The binder covers a patch on an ABC transporter substrate-binding protein from Thalassomonas, where helices meet several strands and their connecting loops. Leucine, isoleucine and valine side chains make part of this surface hydrophobic, with lysines, arginine and acidic residues around them. The binder is a helical miniprotein of 79 residues. Every structure and binding effect described here is a computed prediction, and nothing has been measured.

Target sequence: MFRFIKVFLFISCLSGAGSALADENSPYQVIANAGNNLFTRIASEQQALKSQPELMANIVDQELMPYVDHRYAAFKILGKNLRTMTKAQREAFVLAMKNHLSQSYVQVLSKYTDQQVTFQQQEQVNNRKIVSVKSVISQTGKPDIEMDFRLRKNKNSHRWLTFDIVVEGISLLDAKQAEISAKIRANGIDQVIAELAREV

Starting binder: DDDDDDEEFFEDFAERILKFVLRYLSASSDDDHSPALLFLRIHLSFMSRDFVRALRKVFKKNLSSSNYKIFEAAFDDFE

Backbone model:
């Protein structure tokens, strides 16, 4: 009896305080919400995914892609090549890269097992323009995998969005930039766009 | 020059990926390699087939046949 009353009163106080402060979209909250929603939905749809694995694409598009700054990531990947591209080439590359990123996430998450993911707790952002939100992929009795999400505030939406993932100190953005730069130099931008659009 | 820079970037990324895998294998005492496989799959999922093939060659050159076999299915999934 006494224990239930204590727990109920504490929850009510936290809820009231949380409601008064609850509109913040810090980069830590963005990653924690996206991750929790994503994995909760994968778990709840596990049986459907066994029989229709293509449903993972819907989950990724609904729960992950809204938190990804794919346009900024695409422009960082293009780097200096942007200056020699038309608007039409830039937009075609952005679309192809968005679809490529979505499909890459589907492929990783479709092989996901019973690893645990924990996200860094809220810290003050201060005046930082880029924030790295740490996460850890863990399994009992195994070495951890550090996976850091880099976020920036999107200039149009004013929301913190992720543009890079750094896995054990290795940036996926930097790796893709090197690959795309080499392909543009070898084959030209139009062929690179066409190849990205065909990768399914 | 630009070709040399791209080869240097890939070689650096491949070496860092291989170092993590080797460190994990040396620290592991059982047959459950799921964390190292997940680490590799995350990186492979963002690579083109050409880069997947190149990284596979690095693994074959630097791992024993039995250790390479651990990761073969991951390379097959993305190549």
């Amino acid at each position: 009896m006494f224990r239930f009353i204590k727990v109920f009163l504490f929850i009510s106080c936290l809820s009231g305080a949380g409601s008064a402060l609850a509109d913040e979209n810090s980069p830590y909250q963005v990653i924690a919400n996206a991750g929790n929603n994503l994995f909760t939905r994968i778990a709840s749809e596990q049986q459907a995914l066994k029989s229709q694995p293509e449903l993972m694409a819907n989950i990724v598009d609904q729960e992950l892609m809204p938190y990804v700054d794919h346009r900024y990531a695409a422009f960082k990947i293009l780097g200096k090549n942007l200056r020699t591209m038309t608007k039409a080439q830039r937009e075609a590359f952005v679309l192809a890269m968005k679809n490529h990123l979505s499909q890459s996430y589907v492929q990783v998450l479709s092989k996901y097992t019973d690893q645990q993911v924990t996200f860094q707790q809220q810290e003050q952002v201060n005046n930082r323009k880029i924030v790295s939100v740490k996460s850890v992929i863990s399994q009992t009795g195994k070495p951890d995998i550090e996976m850091d999400f880099r976020l920036r505030k999107n200039k149009n939406s004013h929301r913190w969005l992720t543009f890079d993932i750094v896995v054990e100190g290795i940036s996926l953005l930097d790796a893709k930039q090197a690959e795309i730069s080499a392909k543009i130099r070898a084959n030209g931008i139009d062929q690179v766009i066409a190849e990205l659009a065909r990768e399914v | 020059d630009d070709d040399d820079d791209d080869e240097e970037f890939f070689e650096d990324f491949a070496e860092r990926i291989l170092k993590f895998v080797l460190r994990y294998l040396s620290a592991s005492s059982d047959d459950d390699h799921s964390p190292a496989l997940l680490f590799l799959r995350i990186h492979l999922s963002f690579m083109s087939r050409d880069f997947v093939r190149a990284l596979r060659k690095v693994f074959k050159k630097n791992l024993s046949s039995s250790n390479y076999k651990i990761f073969e299915a991951a390379f097959d999934d993305f190549e």

In the starting model, the binder's first helix runs past target R185, A178, I170 and E168. Its second helix lies against target I137, V167 and V108, and the following loop sets binder F46 among target L101, S104, Y105 and L172. Each round makes one or more swaps in the reference, meaning the best design so far, and is compared with it.

Round 1 combines R16M and F20R in the first helix, and the pair is far inferior by the score. Binder R16 rests against target I170 and hydrogen bonds to the backbone of G169; methionine keeps the nonpolar contact but cannot make that bond. At position 20, arginine stays against target E168 and adds a salt bridge and a bond to its backbone. Farther along, binder Y24, D30 and D32 lose links to target P143, K142 and Q139. Those losses may outweigh the new salt bridge, though neither swap can be blamed individually. Both are dropped.

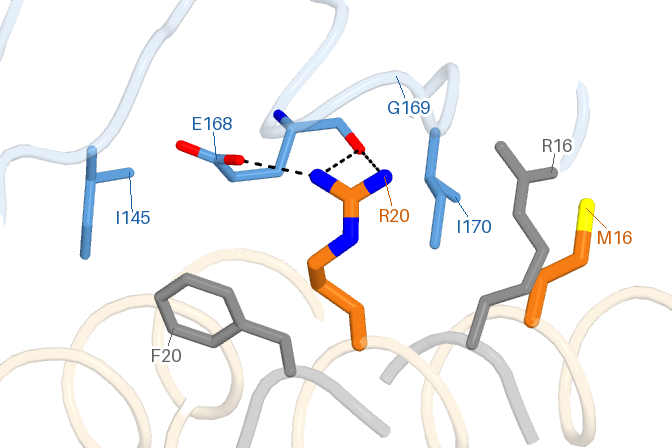
R16M and F20R near target E168, G169 and I170, with old side chains in gray, new ones in orange and target residues in blue. The close-ups each come from a single predicted structure, whose polar contacts are dashed; the description keeps to bonds found in a majority of the models.

Round 2 brings I42F and F46Q, which together are computed to be strongly unfavorable. In the reference, binder I42 in the second helix meets target V108, while F46 sits against L101, Y105 and L172. The variant cannot be placed on the target with confidence, so its contacts are unknown. A larger ring at 42 could crowd the interface, and a polar amide at 46 would be a poor match for hydrophobic neighbors. Either could be responsible, and neither is kept.

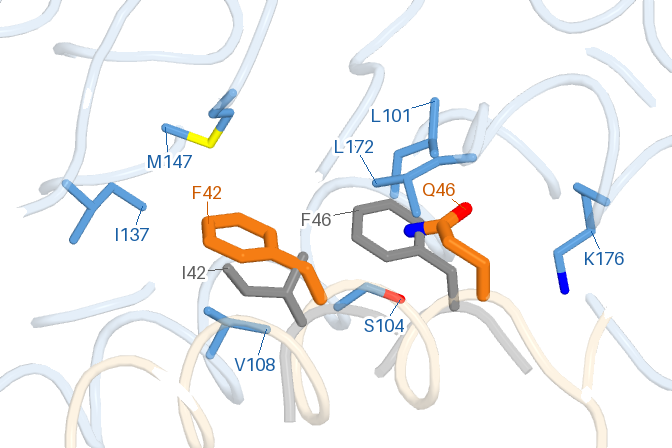
I42F and F46Q with target L101, S104, V108 and L172.

With S45L and F46E in round 3, the design is again far inferior by the score. Binder S45, at the end of the second helix, lies against target S104 and bonds to it through the backbone. No reliable arrangement emerges for this variant either. Leucine may be too large for that spot, and glutamate would bring a charge into the nonpolar site of F46. Losing the phenylalanine is common to this round and the previous one, which suggests it matters, although it is not changed alone in either.

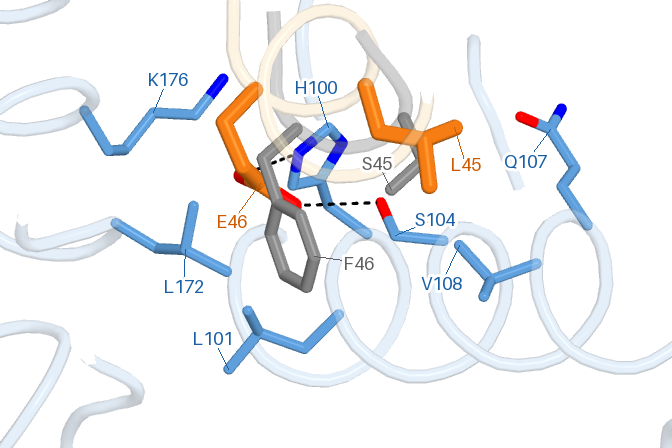
S45L and F46E with target L101, S104, V108 and L172.

Round 4 pairs L38A with F51M, a combination computed to be very unfavorable. Binder L38 in the second helix reaches target Q115 and I137, whereas alanine only grazes I145. In the third helix, methionine at 51 keeps the contact that phenylalanine makes with target E179. The backbone bond from binder D32 to target K142 also disappears. The shortened side chain at 38 is the likelier cause, but the pairing leaves that unproven. The starting design remains the reference.

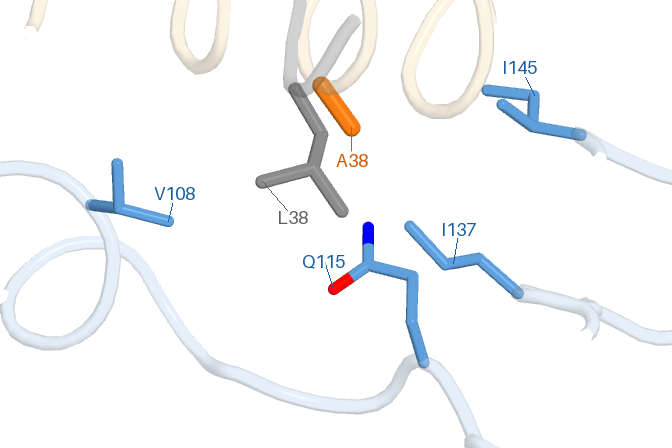
L38A beside target V108, Q115, I137 and I145.

L38D alone, in round 5, is far inferior by the score. The leucine's contacts with target Q115 and I137 give way to a complex too uncertain to interpret. Aspartate is shorter than leucine and costly to remove from water, so it is probably ill suited to lying against an isoleucine. Together with the alanine result, this suggests that position 38 needs a sizable hydrophobic side chain. Leucine stays.

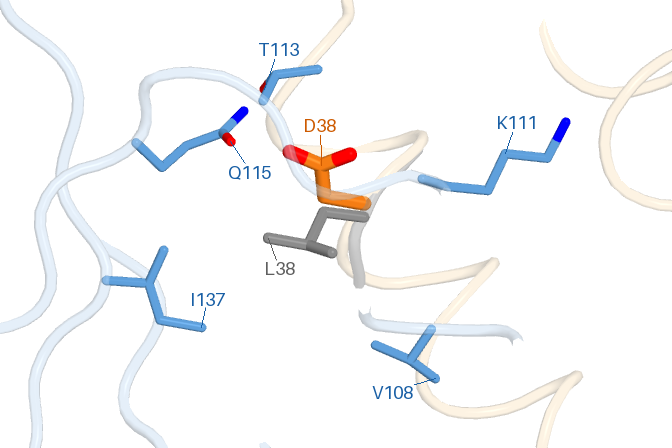
L38D, with the variant laid onto the earlier design's pose, near target V108, Q115 and I137.

Round 6 introduces P35I and S45A, and the result is superior by the score. Near the start of the second helix, binder P35 touches target Q139 and K142. Isoleucine keeps K142 and reaches I137 and I145, extending the hydrophobic contact beside binder L38. Alanine at 45 preserves both the fit against target S104 and the backbone bond, which needs no serine hydroxyl. Elsewhere, binder M47 settles against target A175 and K176, and binder D2 pairs with target K80. The added nonpolar contact at 35 is a plausible explanation, but the credit belongs to the pair. Both swaps enter the reference.

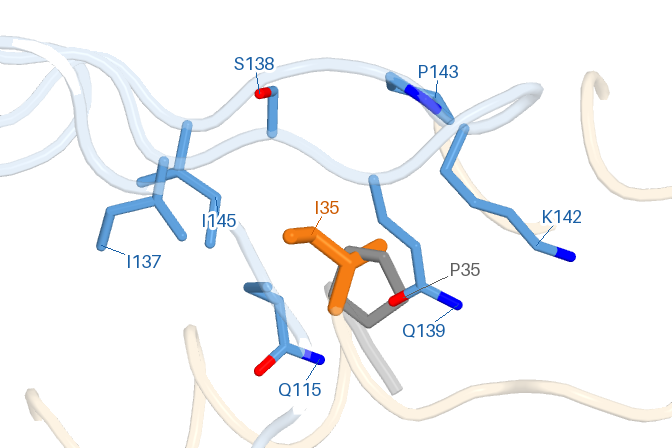
P35I among target I137, Q139, K142 and I145.

Round 7 tests D32L, which is computed to be unfavorable. From the loop between the first two helices, binder D32 hydrogen bonds to target Q139 and, through its backbone, to K142. Leucine gives up both for a touch on P143. Binder D30 also loses its salt bridge to target K142, and binder L38 comes away from Q115 and I137. The aspartate appears to help position this loop and the adjoining helix, and it is retained.

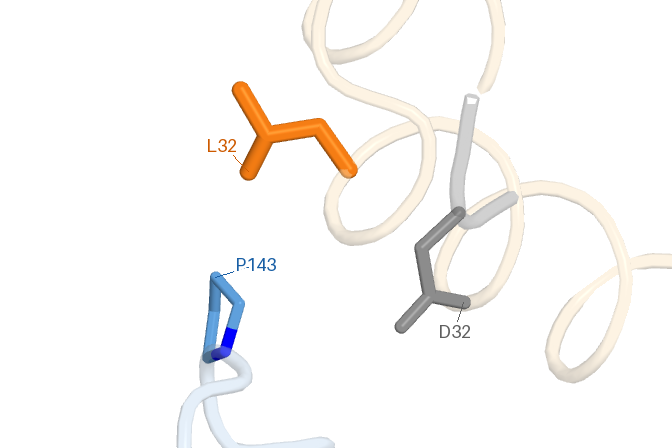
D32L near target P143, with the old binder laid onto the new pose.

F20R returns by itself in round 8 and is about level with the reference by the score. Phenylalanine now touches target I145 as well as E168, and arginine trades the I145 contact for a salt bridge with E168. Binder Y24 and S28 gain hydrogen bonds to the target's nearby loop, while binder M47 loses A175 and K176. The gains and losses seem to cancel, so the swap is not adopted.

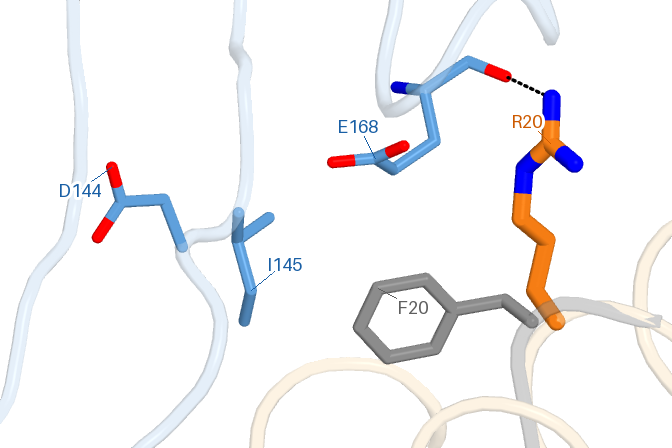
F20R beside target D144, I145 and E168.

In round 9, F39Y is computed to be roughly neutral. Either ring at this second-helix position lies against target I145, V167 and E168, and the added hydroxyl finds no hydrogen-bond partner on the target. Binder R23 loses its salt bridge to target E168 and binder H43 its contact with L172, at no evident cost. The shared aromatic ring is probably what counts, and F39 remains.

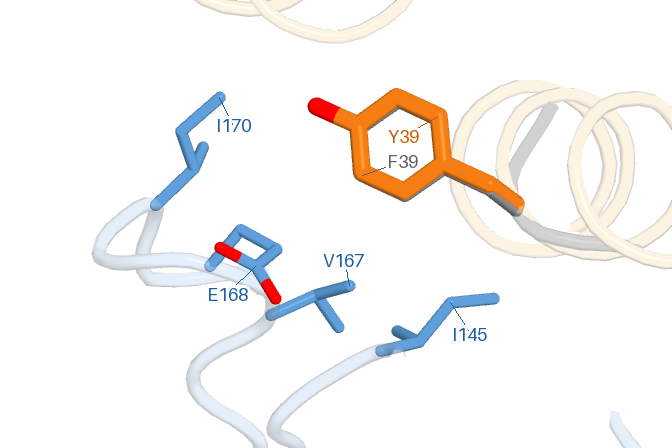
F39Y against target I145, V167 and E168.

Next is S48K in round 10, and it is inferior by the score. Binder S48, in the loop after the second helix, bonds to target E179 through both its hydroxyl and its backbone. Lysine keeps only the backbone bond, stretching past target H100 and K183 to form a salt bridge with E199. Meanwhile binder F46 loses a backbone bond to target H100, and binder M47 leaves A175 and K176. Those same losses are tolerated in round 8, so the missing hydroxyl bond or the positive charge near K183 may matter more. Serine is kept.

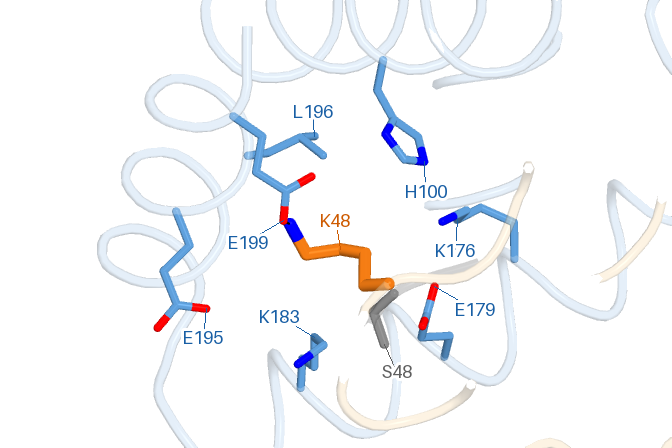
S48K with target H100, E179, K183 and E199.

Round 11 makes the swap F13Q, which is computed to be favorable. Binder F13 in the first helix touches target I170 and A175, and glutamine keeps only I170. Binder I17 now reaches I170 too, binder A27 meets target P143, and binder S34 bonds to target Q115, while binder R16 loses its bond to G169. The contacts offer no clear explanation, though a slimmer, more flexible side chain may let the helix seat differently. Q13 is carried forward.

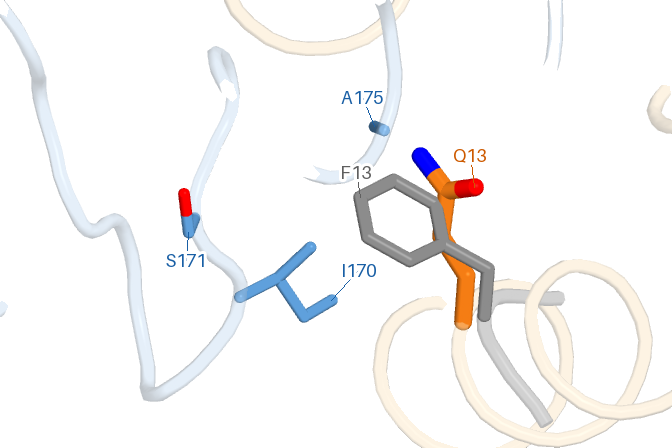
F13Q near target I170, S171 and A175.

Round 12 applies F20R to this updated reference, and it is computed to make little difference. Once more arginine gives up target I145 and pairs with E168. Binder R23 loses its own salt bridge to that glutamate, so one arginine effectively replaces another, which may explain why nothing is gained. F20 stays.

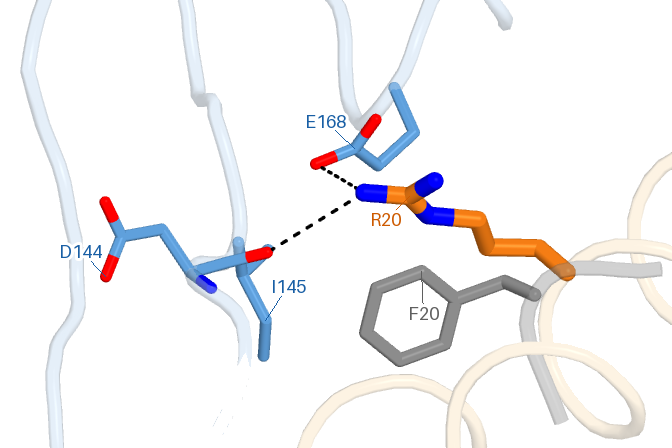
F20R in the Q13 design, beside target D144, I145 and E168.

R16M, alone in round 13, roughly ties the reference by the score. Here binder R16 simply leans on target I170, a job that methionine can also do while touching G169. The charge seems dispensable, but the swap is not taken up. Both swaps from round 1 are thus neutral singly in later designs, so that earlier setback may reflect their combination or the different starting background.

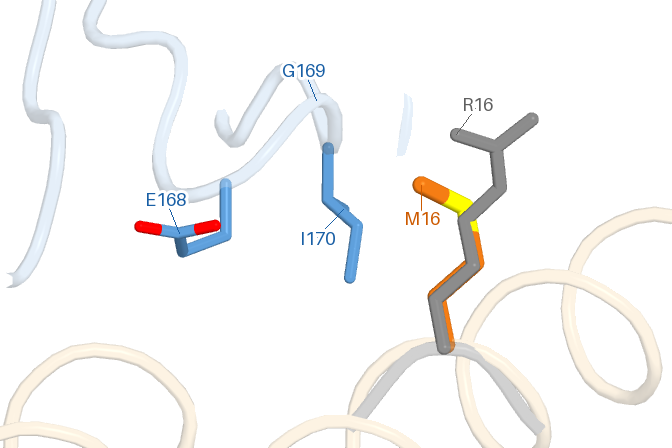
R16M near target E168, G169 and I170.

For Y24L in round 14, the computed effect is about neutral. Tyrosine and leucine, late in the first helix, both rest on target P143. Binder R16 regains its bond to target G169, while binder Q13 and R23 lose their links to I170 and E168. A nonpolar surface seems enough for the proline, aromatic or otherwise, and the reference is unchanged.

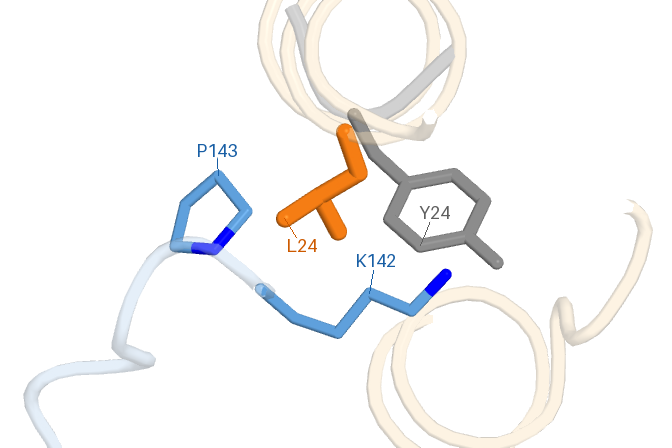
Y24L beside target K142 and P143.

Round 15 tries F51R, which is neither superior nor inferior by the score to any clear degree. Binder F51 only brushes target E179. Arginine makes fuller contact, but no salt bridge forms despite the opposite charges. This third-helix position appears peripheral, and the swap is set aside.

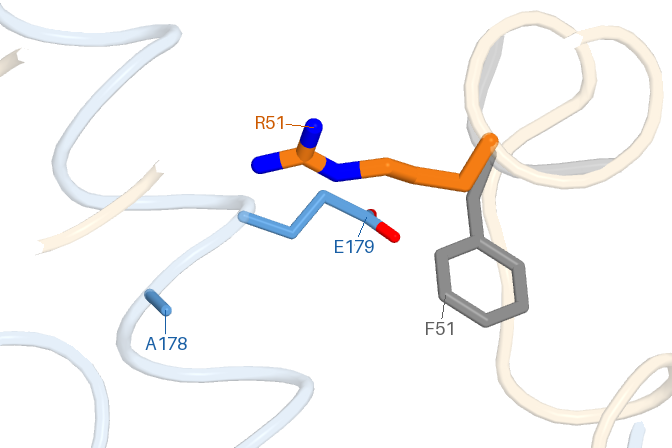
F51R near target A178 and E179.

Round 16 changes its neighbor with D50I, and this is computed to be unfavorable. Binder D50 forms a salt bridge with target K183, whereas isoleucine finds no lasting partner. Binder I17, F20 and A27 also lose contacts at a distance. Removing a matched charge with nothing in return is the simplest explanation, and aspartate stays.

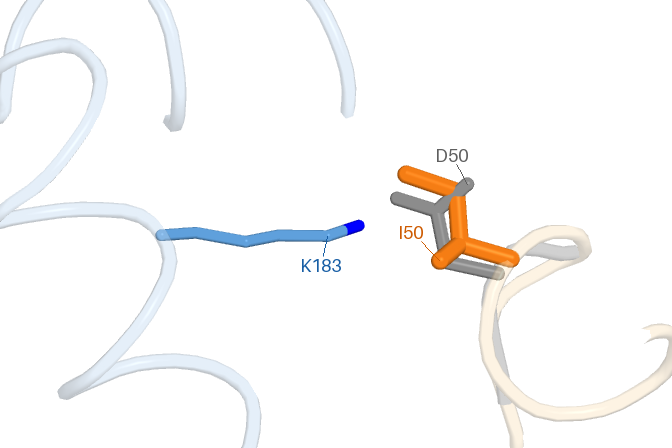
D50I beside target K183.

The best design overall is the one from round 11, carrying F13Q, P35I and S45A. It is far superior to the start by the score, and its interface is predicted with confidence.

Final binder: DDDDDDEEFFEDQAERILKFVLRYLSASSDDDHSIALLFLRIHLAFMSRDFVRALRKVFKKNLSSSNYKIFEAAFDDFE

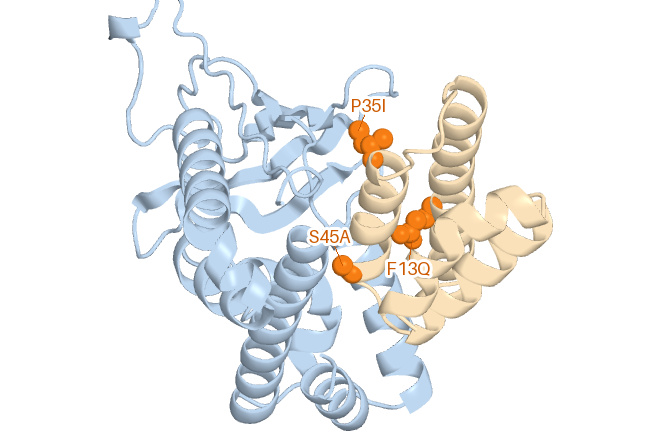
The whole final complex, with the target in pale blue, the binder in pale orange and the side chains that differ from the start as orange spheres.

For this target, the predictions favor a hydrophobic face on the binder's second helix and the loop after it. That means leucine at 38 against target I137, an aromatic ring at 39 over I145 and V167, and, on evidence from paired swaps, isoleucines at 35 and 42, a small residue at 45 and phenylalanine at 46 against L101, Y105 and L172. Around that face they favor short polar side chains with specific partners: binder D32 with target Q139, S48 with E179, and D50 with K183. Glutamine is preferred to phenylalanine at 13, while 16, 20, 24 and 51 each tolerate the single swaps tried. The predictions argue against shrinking or charging the hydrophobic core residues, making the aspartates at 32 and 50 hydrophobic, or putting lysine at 48, and they give no reason to expect that an extra salt bridge will by itself improve binding.